# Fitting an antibody to a thioredoxin surface

The site on this Actinomycetes thioredoxin posed a mixed chemical problem. Oily side chains, charged groups and exposed backbone lay close together across its loops, strands and helices, and an antibody had to accommodate them all while displacing their water. Nothing here was measured: every structure and binding effect is a computational prediction.

The target sequence: MATQTLTQQNFDEVITGNDVVLVDFWASWCGPCRSFAPTFEASSEKHTDVVHGKVDTEAEQGLAAAANIRSIPTIMAFREGVLVFAQPGALPPAALEDLVTQVKGLDMDEVRKQIAEQASAAE

The starting antibody Fv: VH: EVQLLESGGGLVQPGGSLRLSCAASGFTISEDDTSWVRQAPGKGLEWVSAIYVFGGRTYYADSVKGRFTISRDNSKNTLYLQMNSLRAEDTAVYYCAKDPDNGDYFSFWGQGTLVTVSS VL: DIVMTQSPDSLAVSLGERATINCKSSQSHYPAMNLFHWLAWYQQKPGQPPKLLIYWEHYQESGVPDRFSGSGSGTDFTLTISSLQAEDVAVYYCQQADITQDTFGQGTKVEIK

Residues are numbered sequentially along each chain, without a standard antibody scheme. A script chose the edits, and each candidate was built on and compared with the current lead, initially the starting Fv.

1. Heavy-chain Asn102Leu + light-chain His58Ala was flagged as probably far looser than the current lead. Asn102, in CDR-H3, had rested on target Pro32 and hydrogen-bonded to the backbone of target Ile72, whereas His58 had only grazed target Asp98. The candidate could not be placed reliably, so its contacts were unknown. Leucine's side chain cannot hydrogen-bond, making position 102 the likelier culprit. Both edits were dropped.

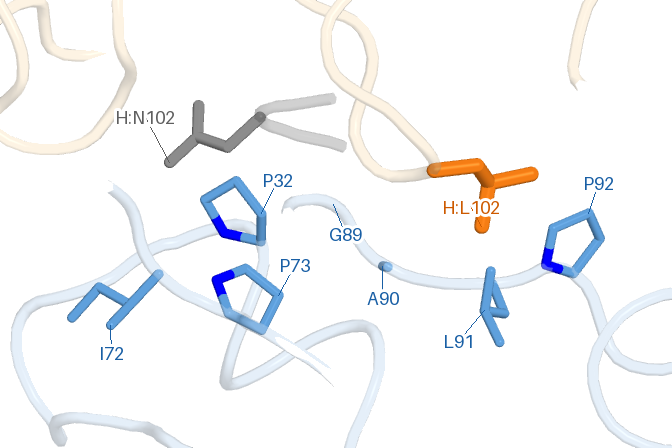
Heavy-chain Asn102Leu, laid onto the earlier pose near target Pro32 and Ile72, with the old side chain gray, the new one orange and target residues blue. Each close-up shows one of several predicted models, with close polar atoms joined by dashes; the description keeps to bonds found in a majority of the models.

2. Light-chain Ala32Val + Phe36Leu, modelled against the target, showed no real change in affinity. In CDR-L1, Leu36 kept phenylalanine's contact with target Phe85 and also reached target Asp98 and Leu99. Position 32 merely traded one set of glancing contacts for another. The lead stayed.

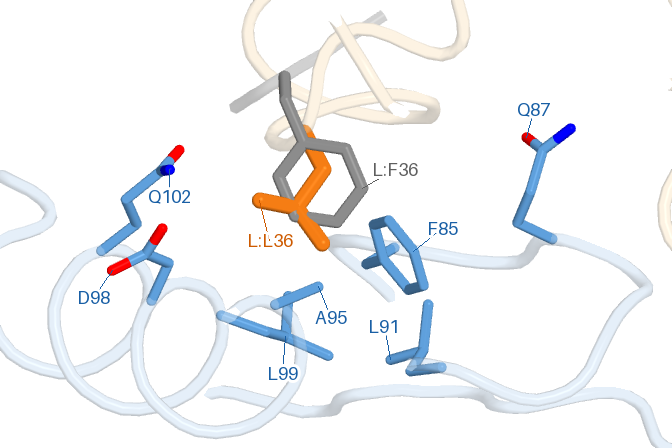
Light-chain Phe36Leu among target Phe85, Asp98 and Leu99.

3. Binding-wise, heavy-chain Asn102Thr + light-chain Tyr30Leu was predicted to be severely impaired. Again no trustworthy pose emerged. Threonine is polar but shorter and branched, and may not have reached the target Ile72 backbone as asparagine did. Tyr30, in CDR-L1, had packed on target Ala86 and hydrogen-bonded to its backbone, so either edit could have been responsible. Neither was kept.

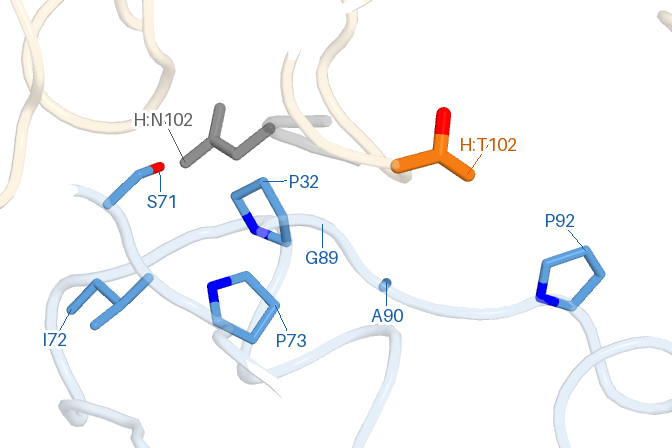
Heavy-chain Asn102Thr, laid onto the earlier pose near target Pro32, Ser71 and Ile72.

4. Predicted binding with heavy-chain Val53Ala + Phe54Tyr improved. In CDR-H2, Tyr54 preserved phenylalanine's packing on target Thr57 and the loop from Ile69 to Ile72, and added target Trp29. Ala53 still touched that tryptophan, as valine had. The smaller neighbour may have let the ring settle more broadly, though the edits were not tested apart. This became the current lead.

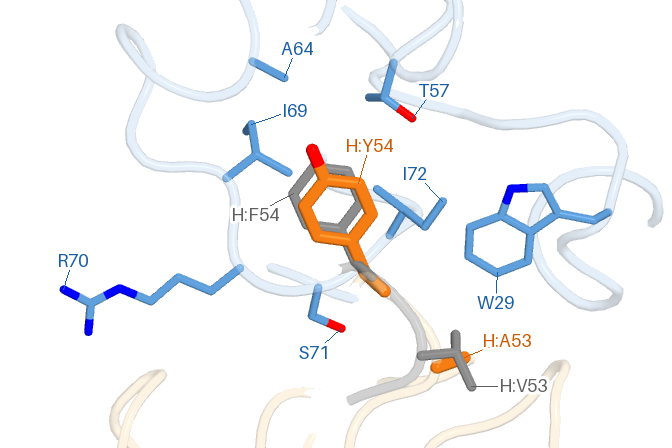
Heavy-chain Val53Ala + Phe54Tyr beside target Trp29, Thr57 and Ile69 to Ile72.

5. Grafting light-chain Pro31His + Phe36Lys onto the current lead loosened its modelled grip. Lys36 formed a salt bridge with target Asp98 but gave up phenylalanine's packing on target Phe85, which light-chain Leu35 also lost. Position 31 remained peripheral. A charge pair was apparently poor payment for hydrophobic contact here, and the candidate was discarded.

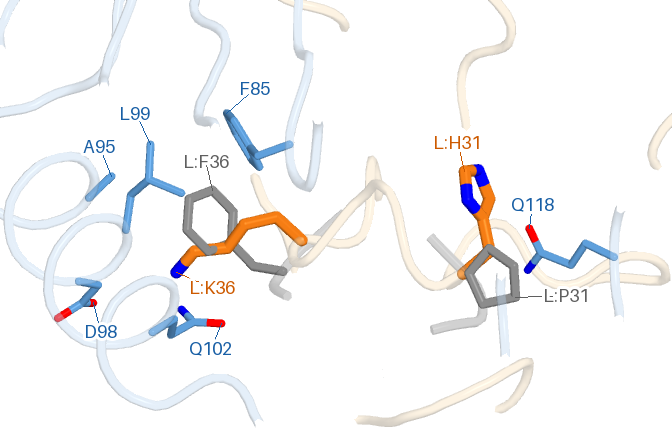
Light-chain Pro31His + Phe36Lys with target Phe85, Asp98 and Gln118.

6. Heavy-chain Ser30Thr + light-chain Thr100Glu came out as probably indistinguishable from the current lead. Heavy-chain position 30 skimmed target Trp29 either way. In CDR-L3, Glu100 turned a faint contact with target Arg70 into packing and a salt bridge. Such bridges often earn little, because both charges must shed water. Neither edit was retained.

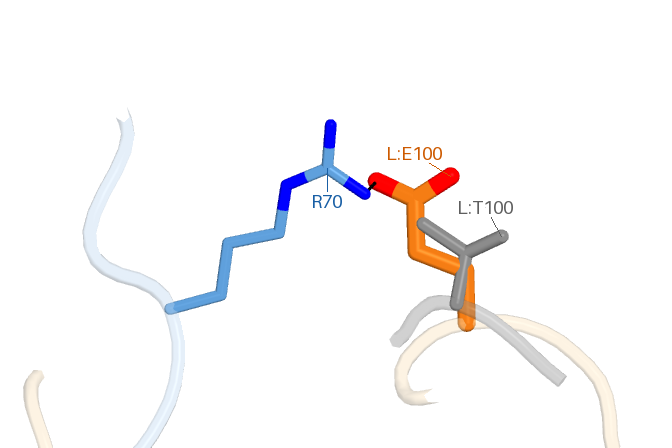
Light-chain Thr100Glu next to target Arg70.

7. Light-chain Phe36Leu + Ile99Asn brought a gain in computed affinity. Leu36 held target Phe85, exchanged target Asp98 for Ala95 and made a backbone hydrogen bond to target Gln102. In CDR-L3, Asn99 lost isoleucine's contact with target Pro88 but stayed on target Arg70, adding a backbone hydrogen bond. Other CDR-L1 residues gained packing too. Since Phe36Leu had brought no gain in candidate 2, its benefit, if any, seemed to depend on context. Both edits joined the lead.

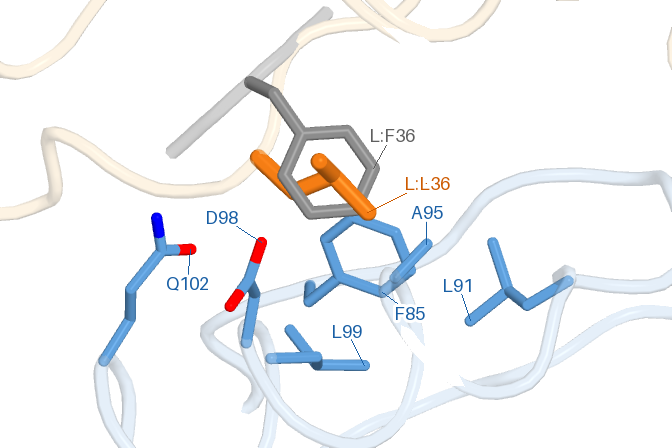
Light-chain Phe36Leu with target Phe85, Ala95 and Gln102.

8. For heavy-chain Asp104Gly + light-chain Ala32Leu, predicted binding was essentially unchanged. Glycine erased a CDR-H3 salt bridge to target Arg70. Leu32 kept packing on target Gln114 but lost alanine's backbone hydrogen bond there and its contacts with target Glu110 and Val111. Gains elsewhere in CDR-L1 may have compensated, but the bridge looked dispensable. The lead stood.

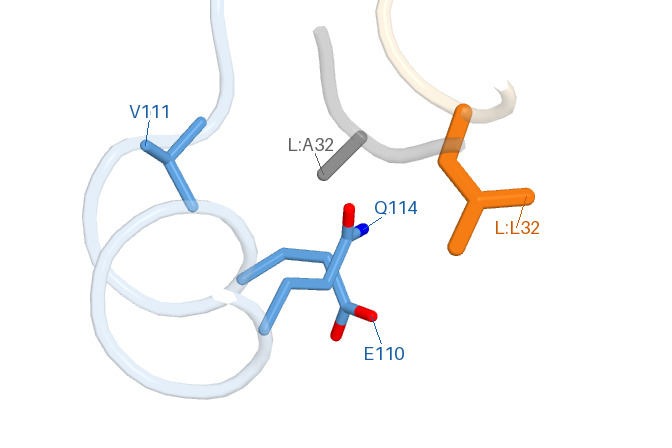
Light-chain Ala32Leu near target Glu110, Val111 and Gln114.

9. Modelled binding with light-chain Asn34Gln + Leu36Phe + Thr100Phe worsened. Phe36 packed on target Phe85 and Leu99 but lacked leucine's contact with target Ala95 and backbone hydrogen bond to target Gln102. Gln34 lost a faint touch on that glutamine. Phe100 leaned on target Arg70, while heavy-chain Tyr52 came off it. The result fitted a preference for leucine at 36 in this setting, without isolating it. All three were dropped.

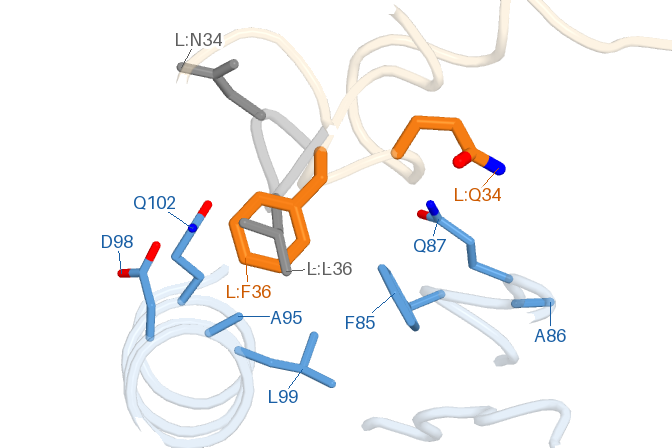
Light-chain Asn34Gln + Leu36Phe near target Phe85, Leu99 and Gln102.

10. Grafting on heavy-chain Glu31Asp + light-chain Tyr30Glu weakened the predicted hold. Glu31, in CDR-H1, had packed on target Trp29 and formed a salt bridge with target Arg34. Aspartate, one carbon shorter, lost the bridge and only brushed the tryptophan. Glu30 surrendered tyrosine's packing on target Gln114, Ile115 and Gln118. Either lost reach or lost ring surface could explain the result, and neither edit survived.

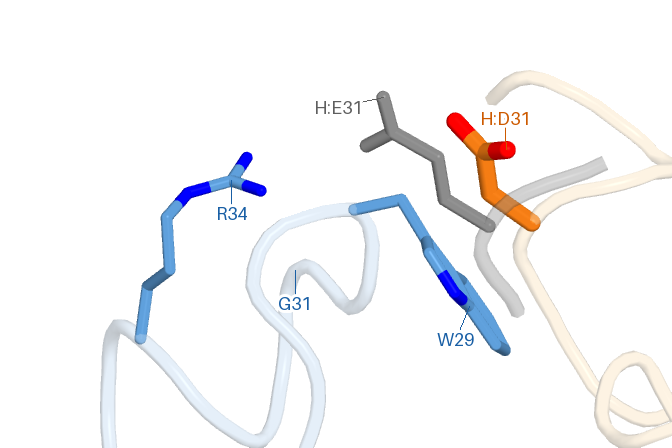
Heavy-chain Glu31Asp near target Trp29, Gly31 and Arg34.

11. Heavy-chain Tyr59Arg + Asp101Tyr was flagged as probably on a par with the current lead. In CDR-H3, Tyr101 kept aspartate's packing and backbone-to-backbone hydrogen bond with target Ala90, a bond that needs no particular side chain. In CDR-H2, Arg59 replaced packing on target Arg70 with a nearby like charge, at no evident net cost. The lead was unchanged.

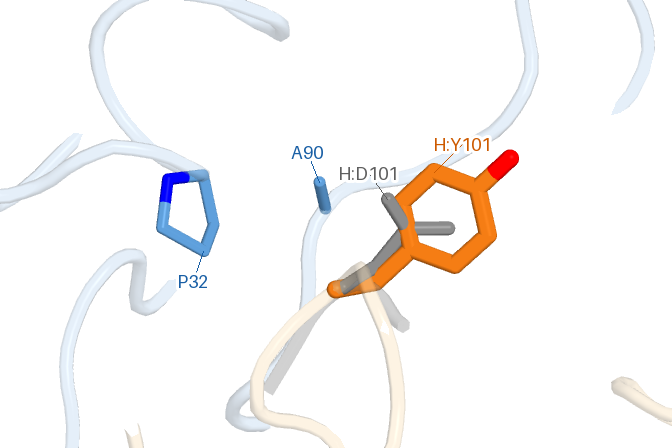
Heavy-chain Asp101Tyr beside target Pro32 and Ala90.

12. Heavy-chain Asp32Tyr + Thr34Met + light-chain Pro31Leu gained in predicted affinity. In CDR-H1, Tyr32 covered target Gly31 as well as the Pro32 that aspartate had touched, and heavy-chain Glu31 gained a backbone-to-backbone hydrogen bond with that glycine. Position 34 stayed out of steady contact, and Leu31 only grazed the target. Aromatic rings sit well against glycine and proline, so tyrosine was a plausible but unproven cause. All three edits entered the lead.

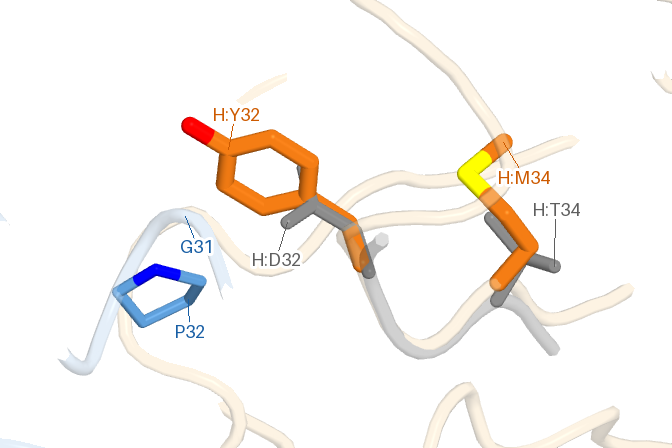
Heavy-chain Asp32Tyr + Thr34Met with target Gly31 and Pro32.

13. Binding-wise, light-chain Ala32Gly + His37Ser + Trp38Asn was modelled as about the same. In CDR-L1, Trp38 had packed on target Gln87 and Pro88, whereas asparagine scarcely met Gln87. Gly32 and Ser37 made no steady contact, and light-chain Leu36 slipped off target Phe85 and Leu91. The contacts did not explain why these losses were tolerated. The edits were not kept.

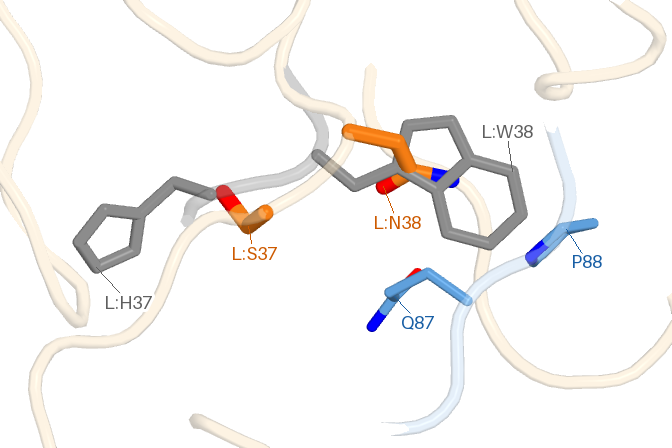
Light-chain His37Ser + Trp38Asn near target Gln87 and Pro88.

14. Computed binding with heavy-chain Gly103Ser + light-chain Met33His held level. In CDR-H3, Ser103 firmed up a faint contact with target Gly89. In CDR-L1, His33 kept only target Val111 of methionine's partners, losing Val84 and Leu106, though light-chain Leu35 picked up the latter. Gains and losses may have cancelled, and the lead remained.

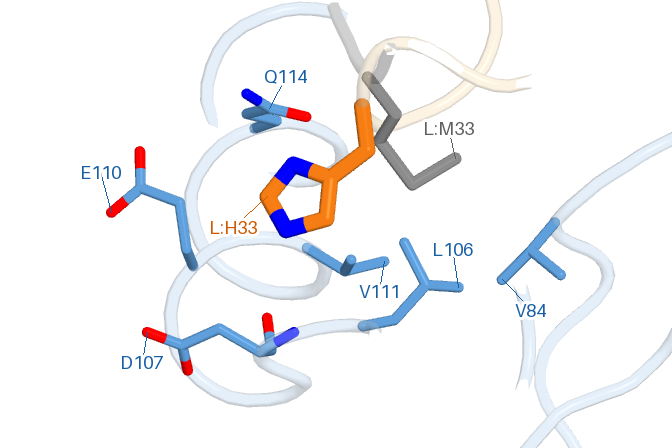
Light-chain Met33His among target Val84, Leu106 and Val111.

Candidate 12 was the best overall, with a confidently modelled interface and predicted binding far better than the start. It carried heavy-chain Asp32Tyr + Thr34Met + Val53Ala + Phe54Tyr and light-chain Pro31Leu + Phe36Leu + Ile99Asn.

Its sequence: VH: EVQLLESGGGLVQPGGSLRLSCAASGFTISEYDMSWVRQAPGKGLEWVSAIYAYGGRTYYADSVKGRFTISRDNSKNTLYLQMNSLRAEDTAVYYCAKDPDNGDYFSFWGQGTLVTVSS VL: DIVMTQSPDSLAVSLGERATINCKSSQSHYLAMNLLHWLAWYQQKPGQPPKLLIYWEHYQESGVPDRFSGSGSGTDFTLTISSLQAEDVAVYYCQQADNTQDTFGQGTKVEIK

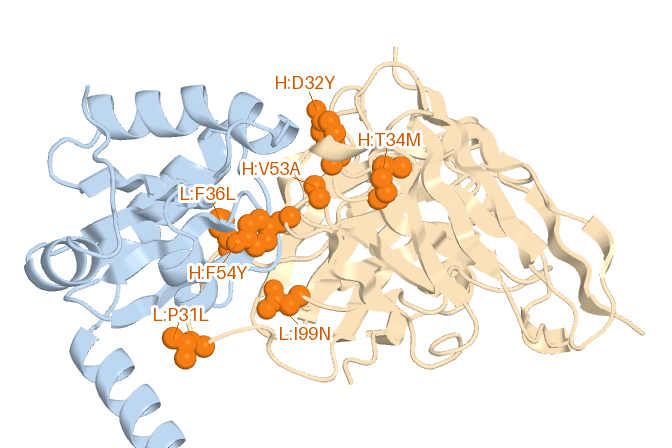
The final complex, with the target pale blue, the binder pale orange and side chains that differ from the start as orange spheres.

So what did this target want? Because edits came in groups, the preferences are inferences. On the heavy chain, the predictions favored tyrosine at 32 over target Gly31 and Pro32, and tyrosine at 54, beside a small residue at 53, against target Trp29 and the Ile69 loop. They also favored keeping Asn102 for the target Ile72 backbone, and Glu31 for its reach to target Arg34.

On the light chain, they favored hydrophobic cover for target Phe85 from Leu35 and Leu36, with the latter arriving alongside Asn99. They argued against a charge at light-chain 36 and against replacing heavy-chain Asn102 or light-chain Tyr30. Salt bridges to target Arg70 did not appear worth chasing.